The starting design was a 75-residue minibinder against a bacterial DUF4143 domain-containing protein. It laid a short strand alongside one of the target's strands, while its helices and loops covered the neighbouring helical surface.

Target sequence: MFDLGVINALCRRLEAEPVRGTNLYGRLFERFIILEIYRLNRYSEKDWPMFYWRTSQGAEVDIVLETRREILGVEIKSKGQIRPSDLRGLYSFLGDYKGSRGICITTSDRPYEVNGIECLPWQEFFQKFFP

Starting binder: MSRFEREAERLGGKVYLISLSIFREEHPELSEYVDRAIEEAIDSGNYELALDILAAFPEFVDRPEELKRYIERRQ

A model of the two together, with the target as the first chain:
Amino acid sequence: MFDLGVINALCRRLEAEPVRGTNLYGRLFERFIILEIYRLNRYSEKDWPMFYWRTSQGAEVDIVLETRREILGVEIKSKGQIRPSDLRGLYSFLGDYKGSRGICITTSDRPYEVNGIECLPWQEFFQKFFP
Amino acid sequence: MSRFEREAERLGGKVYLISLSIFREEHPELSEYVDRAIEEAIDSGNYELALDILAAFPEFVDRPEELKRYIERRQ
Repeated sequence: MFDLGVINALCRRLEAEPVRGTNLYGRLFERFIILEIYRLNRYSEKDWPMFYWRTSQGAEVDIVLETRREILGVEIKSKGQIRPSDLRGLYSFLGDYKGSRGICITTSDRPYEVNGIECLPWQEFFQKFFP
Repeated sequence: MSRFEREAERLGGKVYLISLSIFREEHPELSEYVDRAIEEAIDSGNYELALDILAAFPEFVDRPEELKRYIERRQ
């Protein structure tokens, strides 16, 4: 599993300014979480199909996992405090796919909910879905 | 085609199966970022950092085992 310390080192080494580094940090965080889910999915032999999802109206979900029991929409945010506006893609997804489940991966210290969406620290997400 | 893919097509959603090759193509900045960071770590003699970066992101390096051996010979 990759380490957030490596992302921090990459940002500093490339001399990312705080504003540029924030955007770069967020993009790196999202992509590396996607990559880690992909690796663990294959190494654990769960082999759940993984997708990007978007609509013509611009709604997007970072990852859709087709597990054996449910369709899981996953949004990834490199911050601890999630606002409802951060979850518009998940709300659209859940509206389209009845019976699906939505999770937001965060950097918070503890799990919480925002308008019915489960927001998990990234460590807890991995412990829960890839024990 | 999976069950989700069929349902998504029926509802007009666009889905894109994630694979390492497609992921790398869609995020070319990650490959450039990783390549440059490893190169600069090697050039500054920080071989432990270079190996740490390589171990974290081997998918973004063309010949990761060859590069690993190269860095290890420098230690």

All structures and outcomes here were computed, and none was measured.

The binder's Lys14, Tyr16 and Ile18 formed backbone hydrogen bonds with target Arg54, Tyr52 and Met50, and its Phe4 nestled among target residues including Phe51, Phe93 and Tyr97. On the helical side, binder Leu30, Tyr33, Phe57 and Phe60 covered a hydrophobic patch, flanked by salt bridges from Glu29, Glu40 and Glu59 to target arginines.

## Round 1: Phe57

With glutamine in place of Phe57, the design was predicted to bind worse. This loop phenylalanine had rested on target Val6, Leu10 and Phe32, and the variant could not be placed reliably. A polar amide probably suited that greasy surface poorly. The start remained the baseline.

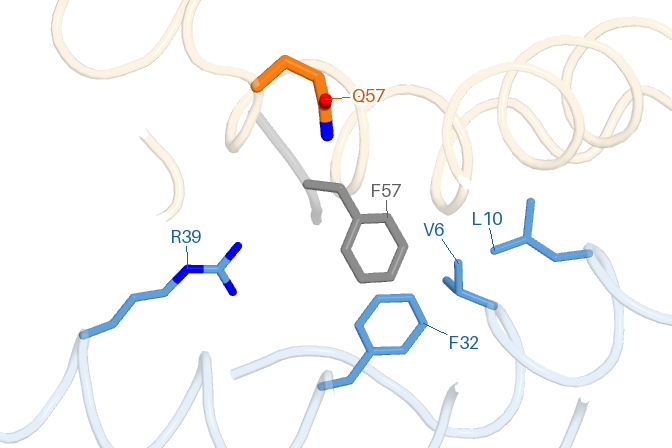
Glutamine (orange) in place of Phe57 (gray), overlaid on the earlier pose, with target Val6, Leu10, Phe32 and Arg39 (blue). Each close-up shows one of several predicted models, with close polar atoms joined by dashes; some don't hold up in repeat predictions, and the text doesn't count them.

## Round 2: Phe57

Tyrosine in place of Phe57 made binding more likely, by the model. The ring kept the old contacts, reached target Leu35 and Arg39, and hydrogen-bonded to Glu36. Tyrosine seemed to fit a hydrophobic patch with a polar rim, and this design became the baseline.

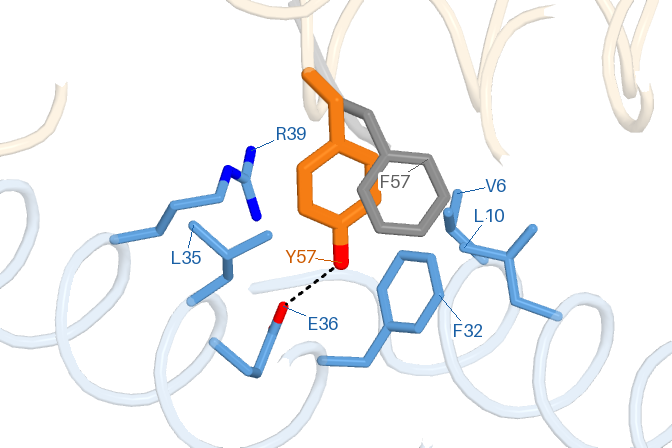
Tyrosine in place of Phe57, with target Val6, Leu10, Phe32, Leu35, Glu36 and Arg39.

## Round 3: Arg3

Alanine in place of Arg3, in the first helix, left predicted binding about the same. Either residue only grazed target Glu66, so the long side chain apparently contributed little. The baseline kept arginine.

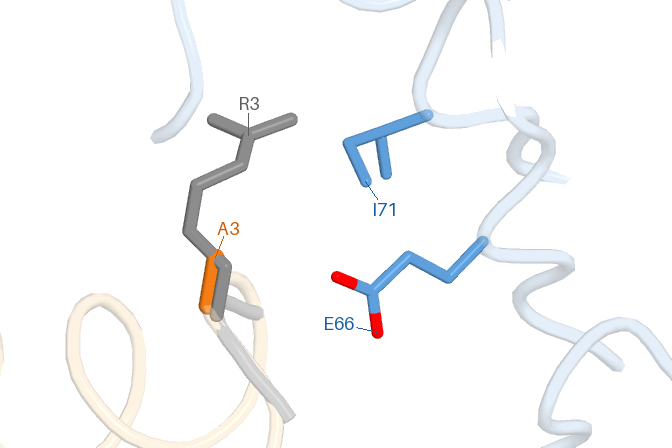
Alanine in place of Arg3, near target Glu66 and Ile71.

## Round 4: Leu30 and Tyr33

Valine in place of Leu30 and phenylalanine in place of Tyr33, both in the third helix, gave a design predicted to bind better. Valine stayed against target Arg31 and Phe32 but no longer reached Leu35. Phenylalanine kept the ring's packing while giving up hydrogen bonds to target Arg13 and the backbone of Leu10 and Leu14. These losses did not explain the gain, and neither substitution could be credited alone. Both were carried forward.

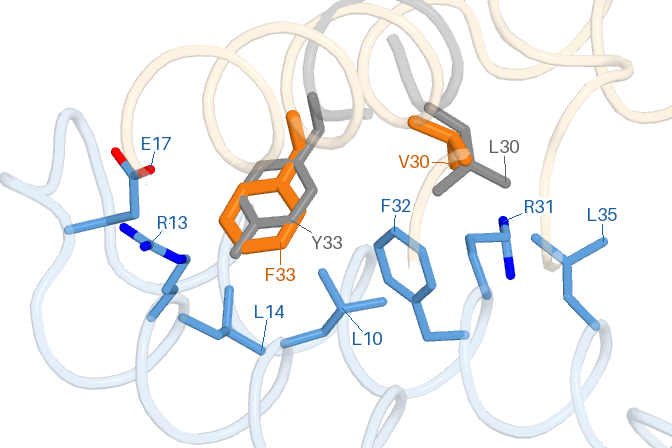
Valine in place of Leu30 and phenylalanine in place of Tyr33, with target Leu10, Arg13, Leu14, Arg31, Phe32 and Leu35.

## Round 5: His27 and Tyr57

Glutamate in place of His27, together with phenylalanine in place of Tyr57, made the design far less likely to bind, by the model. These loop residues had hydrogen-bonded to target Arg31 and Glu36, respectively, and the variant had no dependable placement. Disturbing both sites may have loosened the helical side of the interface. Neither substitution was kept.

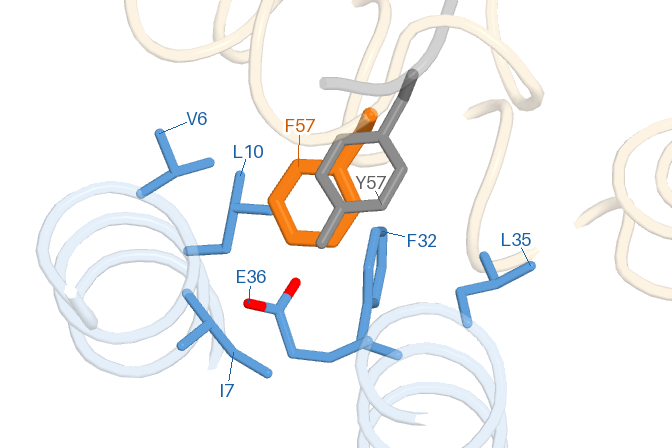
Phenylalanine in place of Tyr57, overlaid on the earlier pose, with target Leu10, Phe32, Leu35 and Glu36.

## Round 6: His27 and Ala37

Predicted binding was worse with glutamate in place of His27 and phenylalanine in place of Ala37. Yet the glutamate formed a salt bridge with target Arg31, and the new third-helix ring lay against target Ala9, Leu10 and Arg13, where alanine had made little contact. Binder Glu29 lost its packing on target Leu28, perhaps because the bulkier ring shifted the helix. The baseline stood.

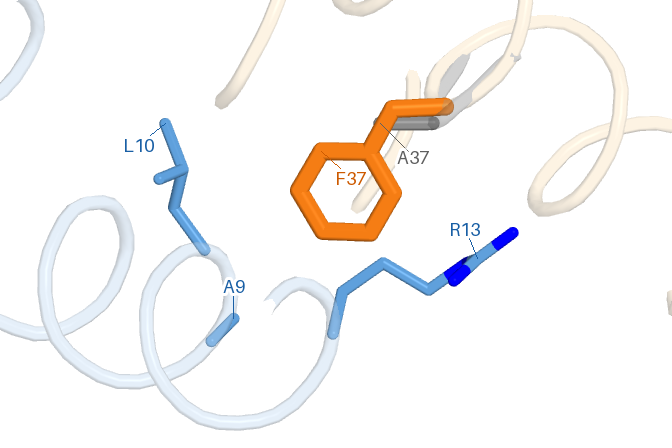
Phenylalanine in place of Ala37, with target Ala9, Leu10 and Arg13.

## Round 7: Val30 and Glu40

A variant with aspartate in place of Val30 and arginine in place of Glu40 was predicted to bind far worse. Its position on the target was uncertain. Valine had packed against target Arg31 and Phe32, and glutamate had paired with target Arg13. Burying a charge and facing one arginine with another were both plausible costs. The pair was dropped.

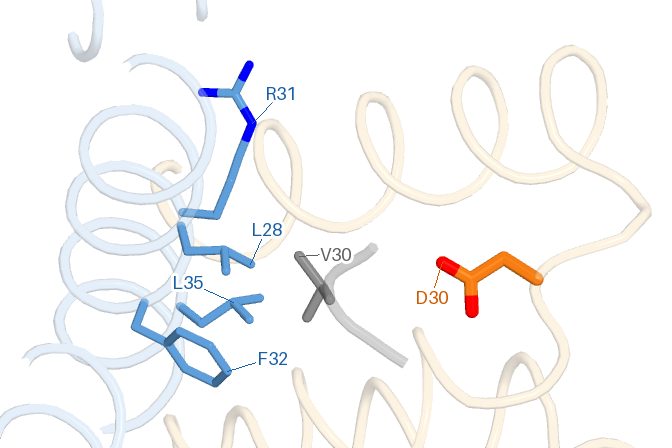
Aspartate in place of Val30, overlaid on the earlier pose, with target Leu28, Arg31, Phe32 and Leu35.

## Round 8: Leu20

Aspartate in place of Leu20, in the second helix, made binding far less likely, by the model. Leucine had leaned on target Tyr38. Aspartate instead hydrogen-bonded to it and formed a salt bridge with target Arg42, while binder Phe23 came away from target Arg31. The polar links apparently could not replace hydrophobic packing, and leucine stayed.

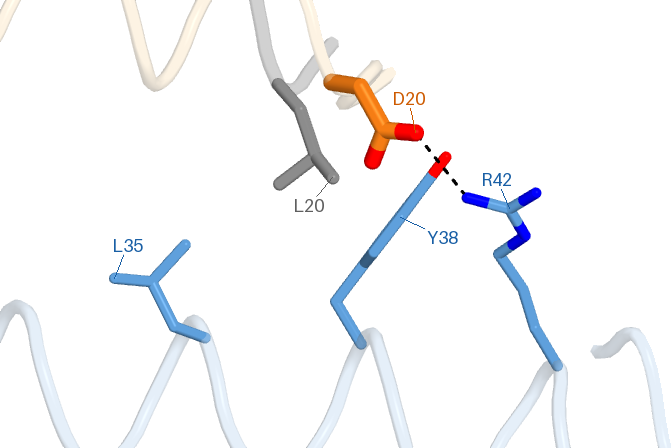
Aspartate in place of Leu20, with target Leu35, Tyr38 and Arg42.

## Round 9: Asp52

Asparagine in place of Asp52 made no appreciable difference to predicted binding. This fourth-helix position only brushed target Val6 in either form, suggesting that its charge mattered little. The baseline was unchanged.

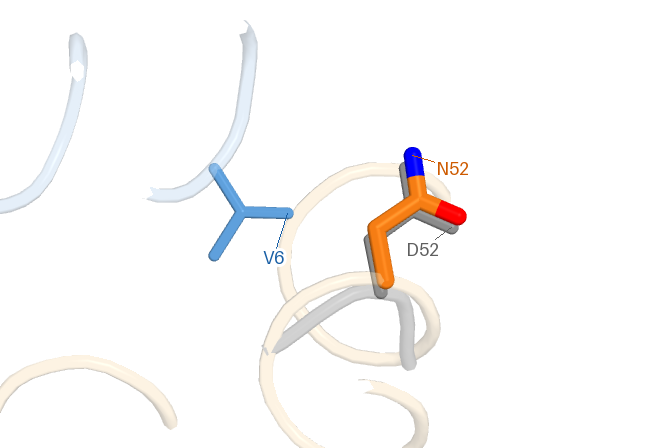
Asparagine in place of Asp52, near target Val6.

## Round 10: Phe60

With asparagine in place of Phe60, the design was predicted to bind far worse. The loop's ring had covered target Leu35, whereas asparagine found no lasting contact, and binder Asp52 now sat near the like-charged target Asp3. The size of the drop suggested that the ring might also have supported the binder's own fold. Phenylalanine was retained.

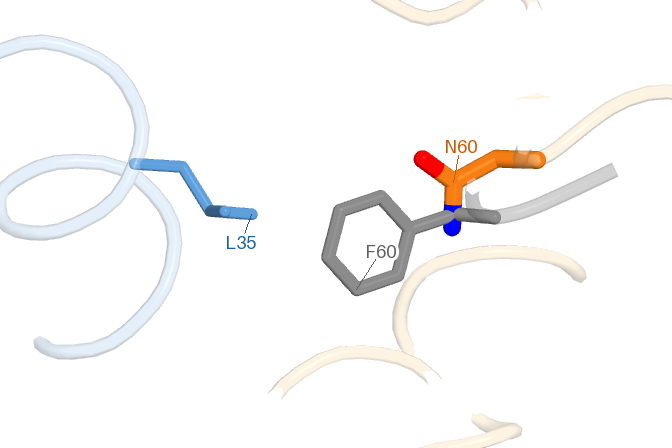
Asparagine in place of Phe60, near target Leu35.

## Round 11: Arg3

Tyrosine in place of Arg3 left the design about as likely to bind, by the model. A hydrogen bond to target Glu66 appeared, but it came from the binder's backbone and made no use of the ring. The position again seemed tolerant, and the substitution was not adopted.

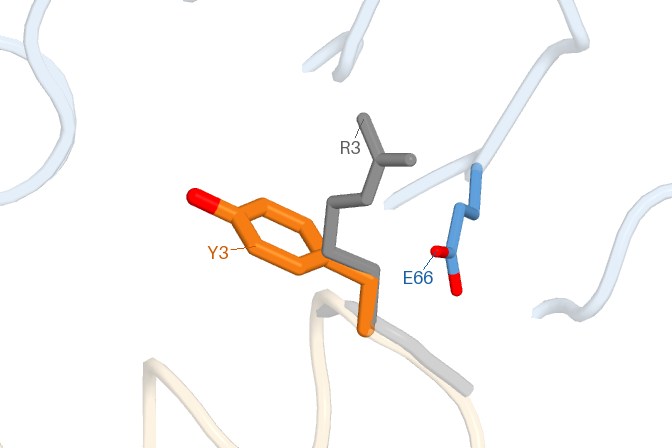
Tyrosine in place of Arg3, near target Glu66.

## Round 12: Ile18 and Tyr57

Valine in place of Ile18, combined with phenylalanine in place of Tyr57, worsened predicted binding. Valine, just past the binder's strand, preserved the backbone bond to target Met50 and added packing on Tyr38 and Tyr52. Phenylalanine kept target Leu10 but lost Phe32, Leu35 and the hydrogen bond to Glu36. That pointed to position 57, in line with round 2, although this round did not isolate it. The baseline held.

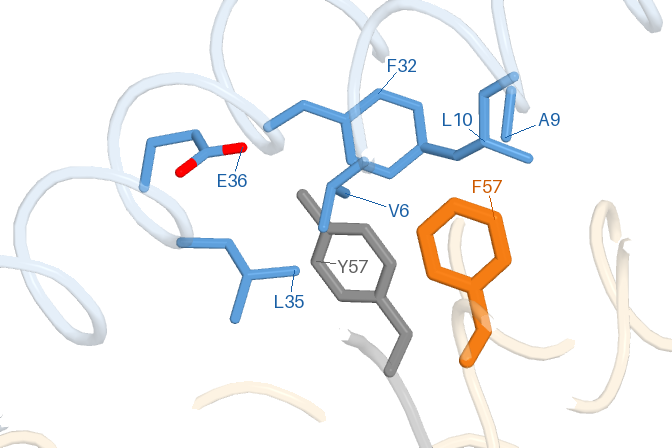
Phenylalanine in place of Tyr57, with target Leu10, Phe32, Leu35 and Glu36.

## Round 13: Arg36 and Glu40

Predicted binding hardly moved with asparagine in place of Arg36 and aspartate in place of Glu40. The third helix lost its salt bridge from position 36 to target Glu17, but the shorter acid at 40 still paired with target Arg13. Keeping that charge may have been enough. Neither substitution was carried forward.

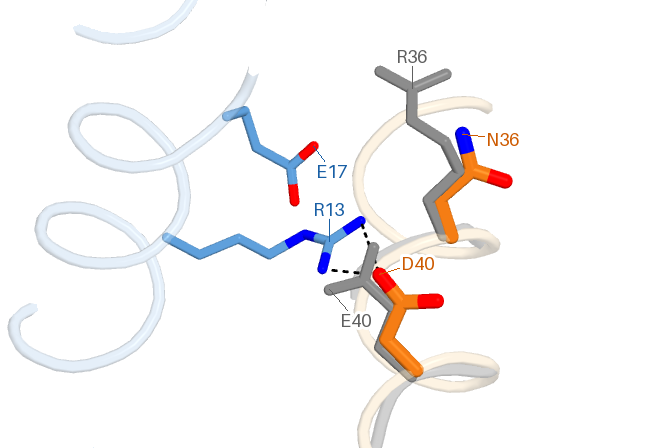
Asparagine in place of Arg36 and aspartate in place of Glu40, with target Arg13 and Glu17.

## Round 14: Glu7 and Tyr16

Leucine in place of Glu7 and arginine in place of Tyr16 made the design more likely to bind, by the model. In the first helix, leucine met target Tyr97 as glutamate had, possibly as a better hydrophobic partner. In the strand, arginine preserved the backbone bond and packing with target Tyr52. Elsewhere, binder Val15 and Leu17 gained contacts with target Trp53 and Pro49, while binder Tyr57 lost its hydrogen bond to target Glu36. No single cause stood out, and both substitutions entered the baseline.

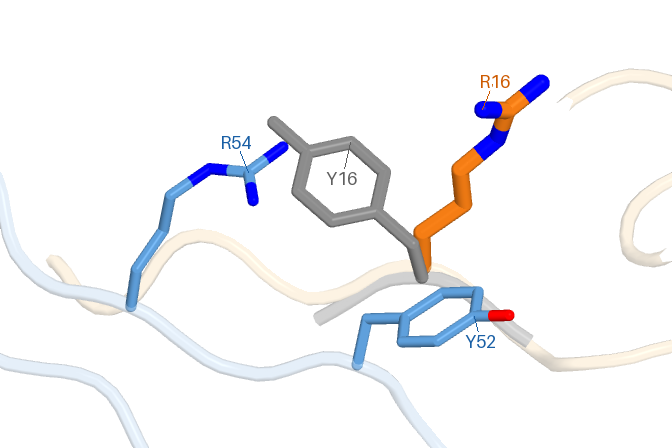
Arginine in place of Tyr16, with target Tyr52 and Arg54.

## Round 15: Ile18

Phenylalanine in place of Ile18 gave a design predicted to bind better. It kept the backbone bond to target Met50 and the packing on Met50, Tyr52 and Ile63, while trading Phe51 for Ile34 and Tyr38. The larger ring seemed to bridge the target's strands and adjacent helix more fully. This became the baseline.

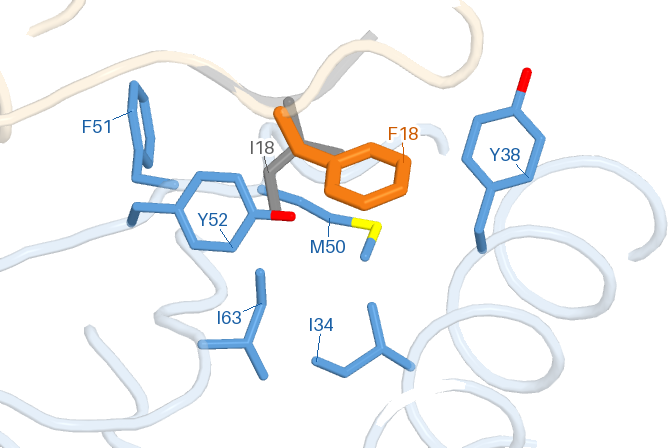
Phenylalanine in place of Ile18, with target Ile34, Tyr38, Met50, Phe51, Tyr52 and Ile63.

## Round 16: Leu17 and Glu29

Alanine in place of Leu17 and aspartate in place of Glu29 made binding less likely, by the model. Alanine still touched target Phe51 from the strand, with less surface to offer. In the third helix, aspartate kept target Leu28 but lost Leu24 and the salt bridges to Arg27 and Arg31, probably for lack of reach. Either shortening could have contributed, and neither was kept.

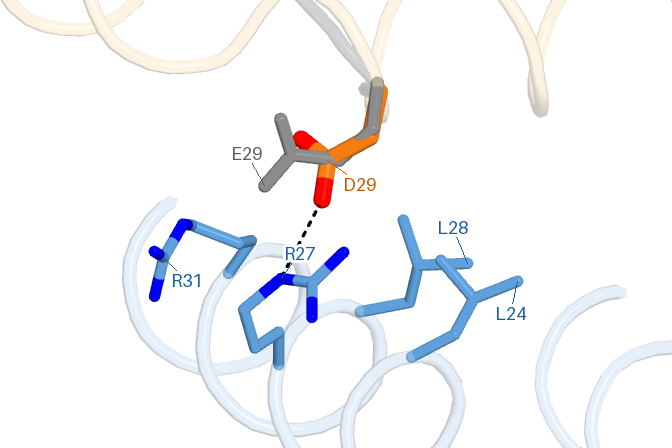
Aspartate in place of Glu29, with target Leu24, Arg27, Leu28 and Arg31.

## The resulting design

The best design came from round 15 and was predicted to bind far better than the start, with a confidently modelled interface. Its new residues were Leu7, Arg16, Phe18, Val30, Phe33 and Tyr57.

Final binder: MSRFERLAERLGGKVRLFSLSIFREEHPEVSEFVDRAIEEAIDSGNYELALDILAAYPEFVDRPEELKRYIERRQ

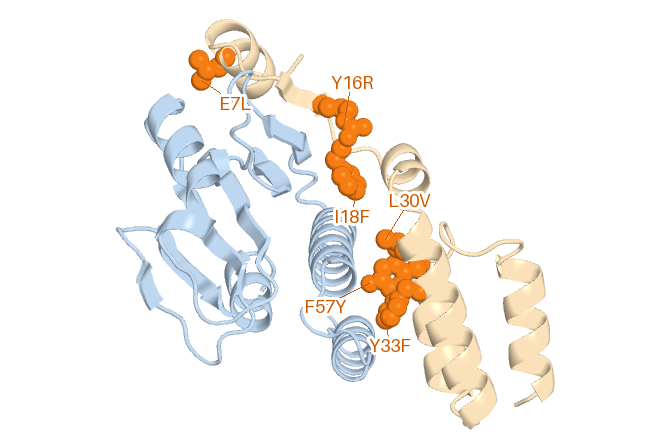
The final complex, with the target pale blue, the binder pale orange and the substituted side chains as orange spheres.

## What this target wants

The predictions favored a binder that paired its backbone with the target's strand at positions 14, 16 and 18, with Phe4 among the target's nearby aromatics, although Phe4 was never varied. The clearest gains came from phenylalanine at 18, spanning strand and helix, and tyrosine at 57, on target Leu10 and Phe32. That tyrosine's hydrogen bond did not persist, so it may not have been the reason. Leu7 with Arg16, and Val30 with Phe33, were supported only as pairs.

The model also favored hydrophobic side chains at binder positions 20, 30 and 60. Paired substitutions suggested keeping acids opposite the target's arginines: glutamate at 29 and either acid at 40. Positions 3 and 52 tolerated the changes tried. The choices to avoid, by these predictions, were small polar residues at 20 and 60, glutamine at 57 and probably a charge at 30. Even a new salt bridge did not make up for lost hydrophobic packing at position 20.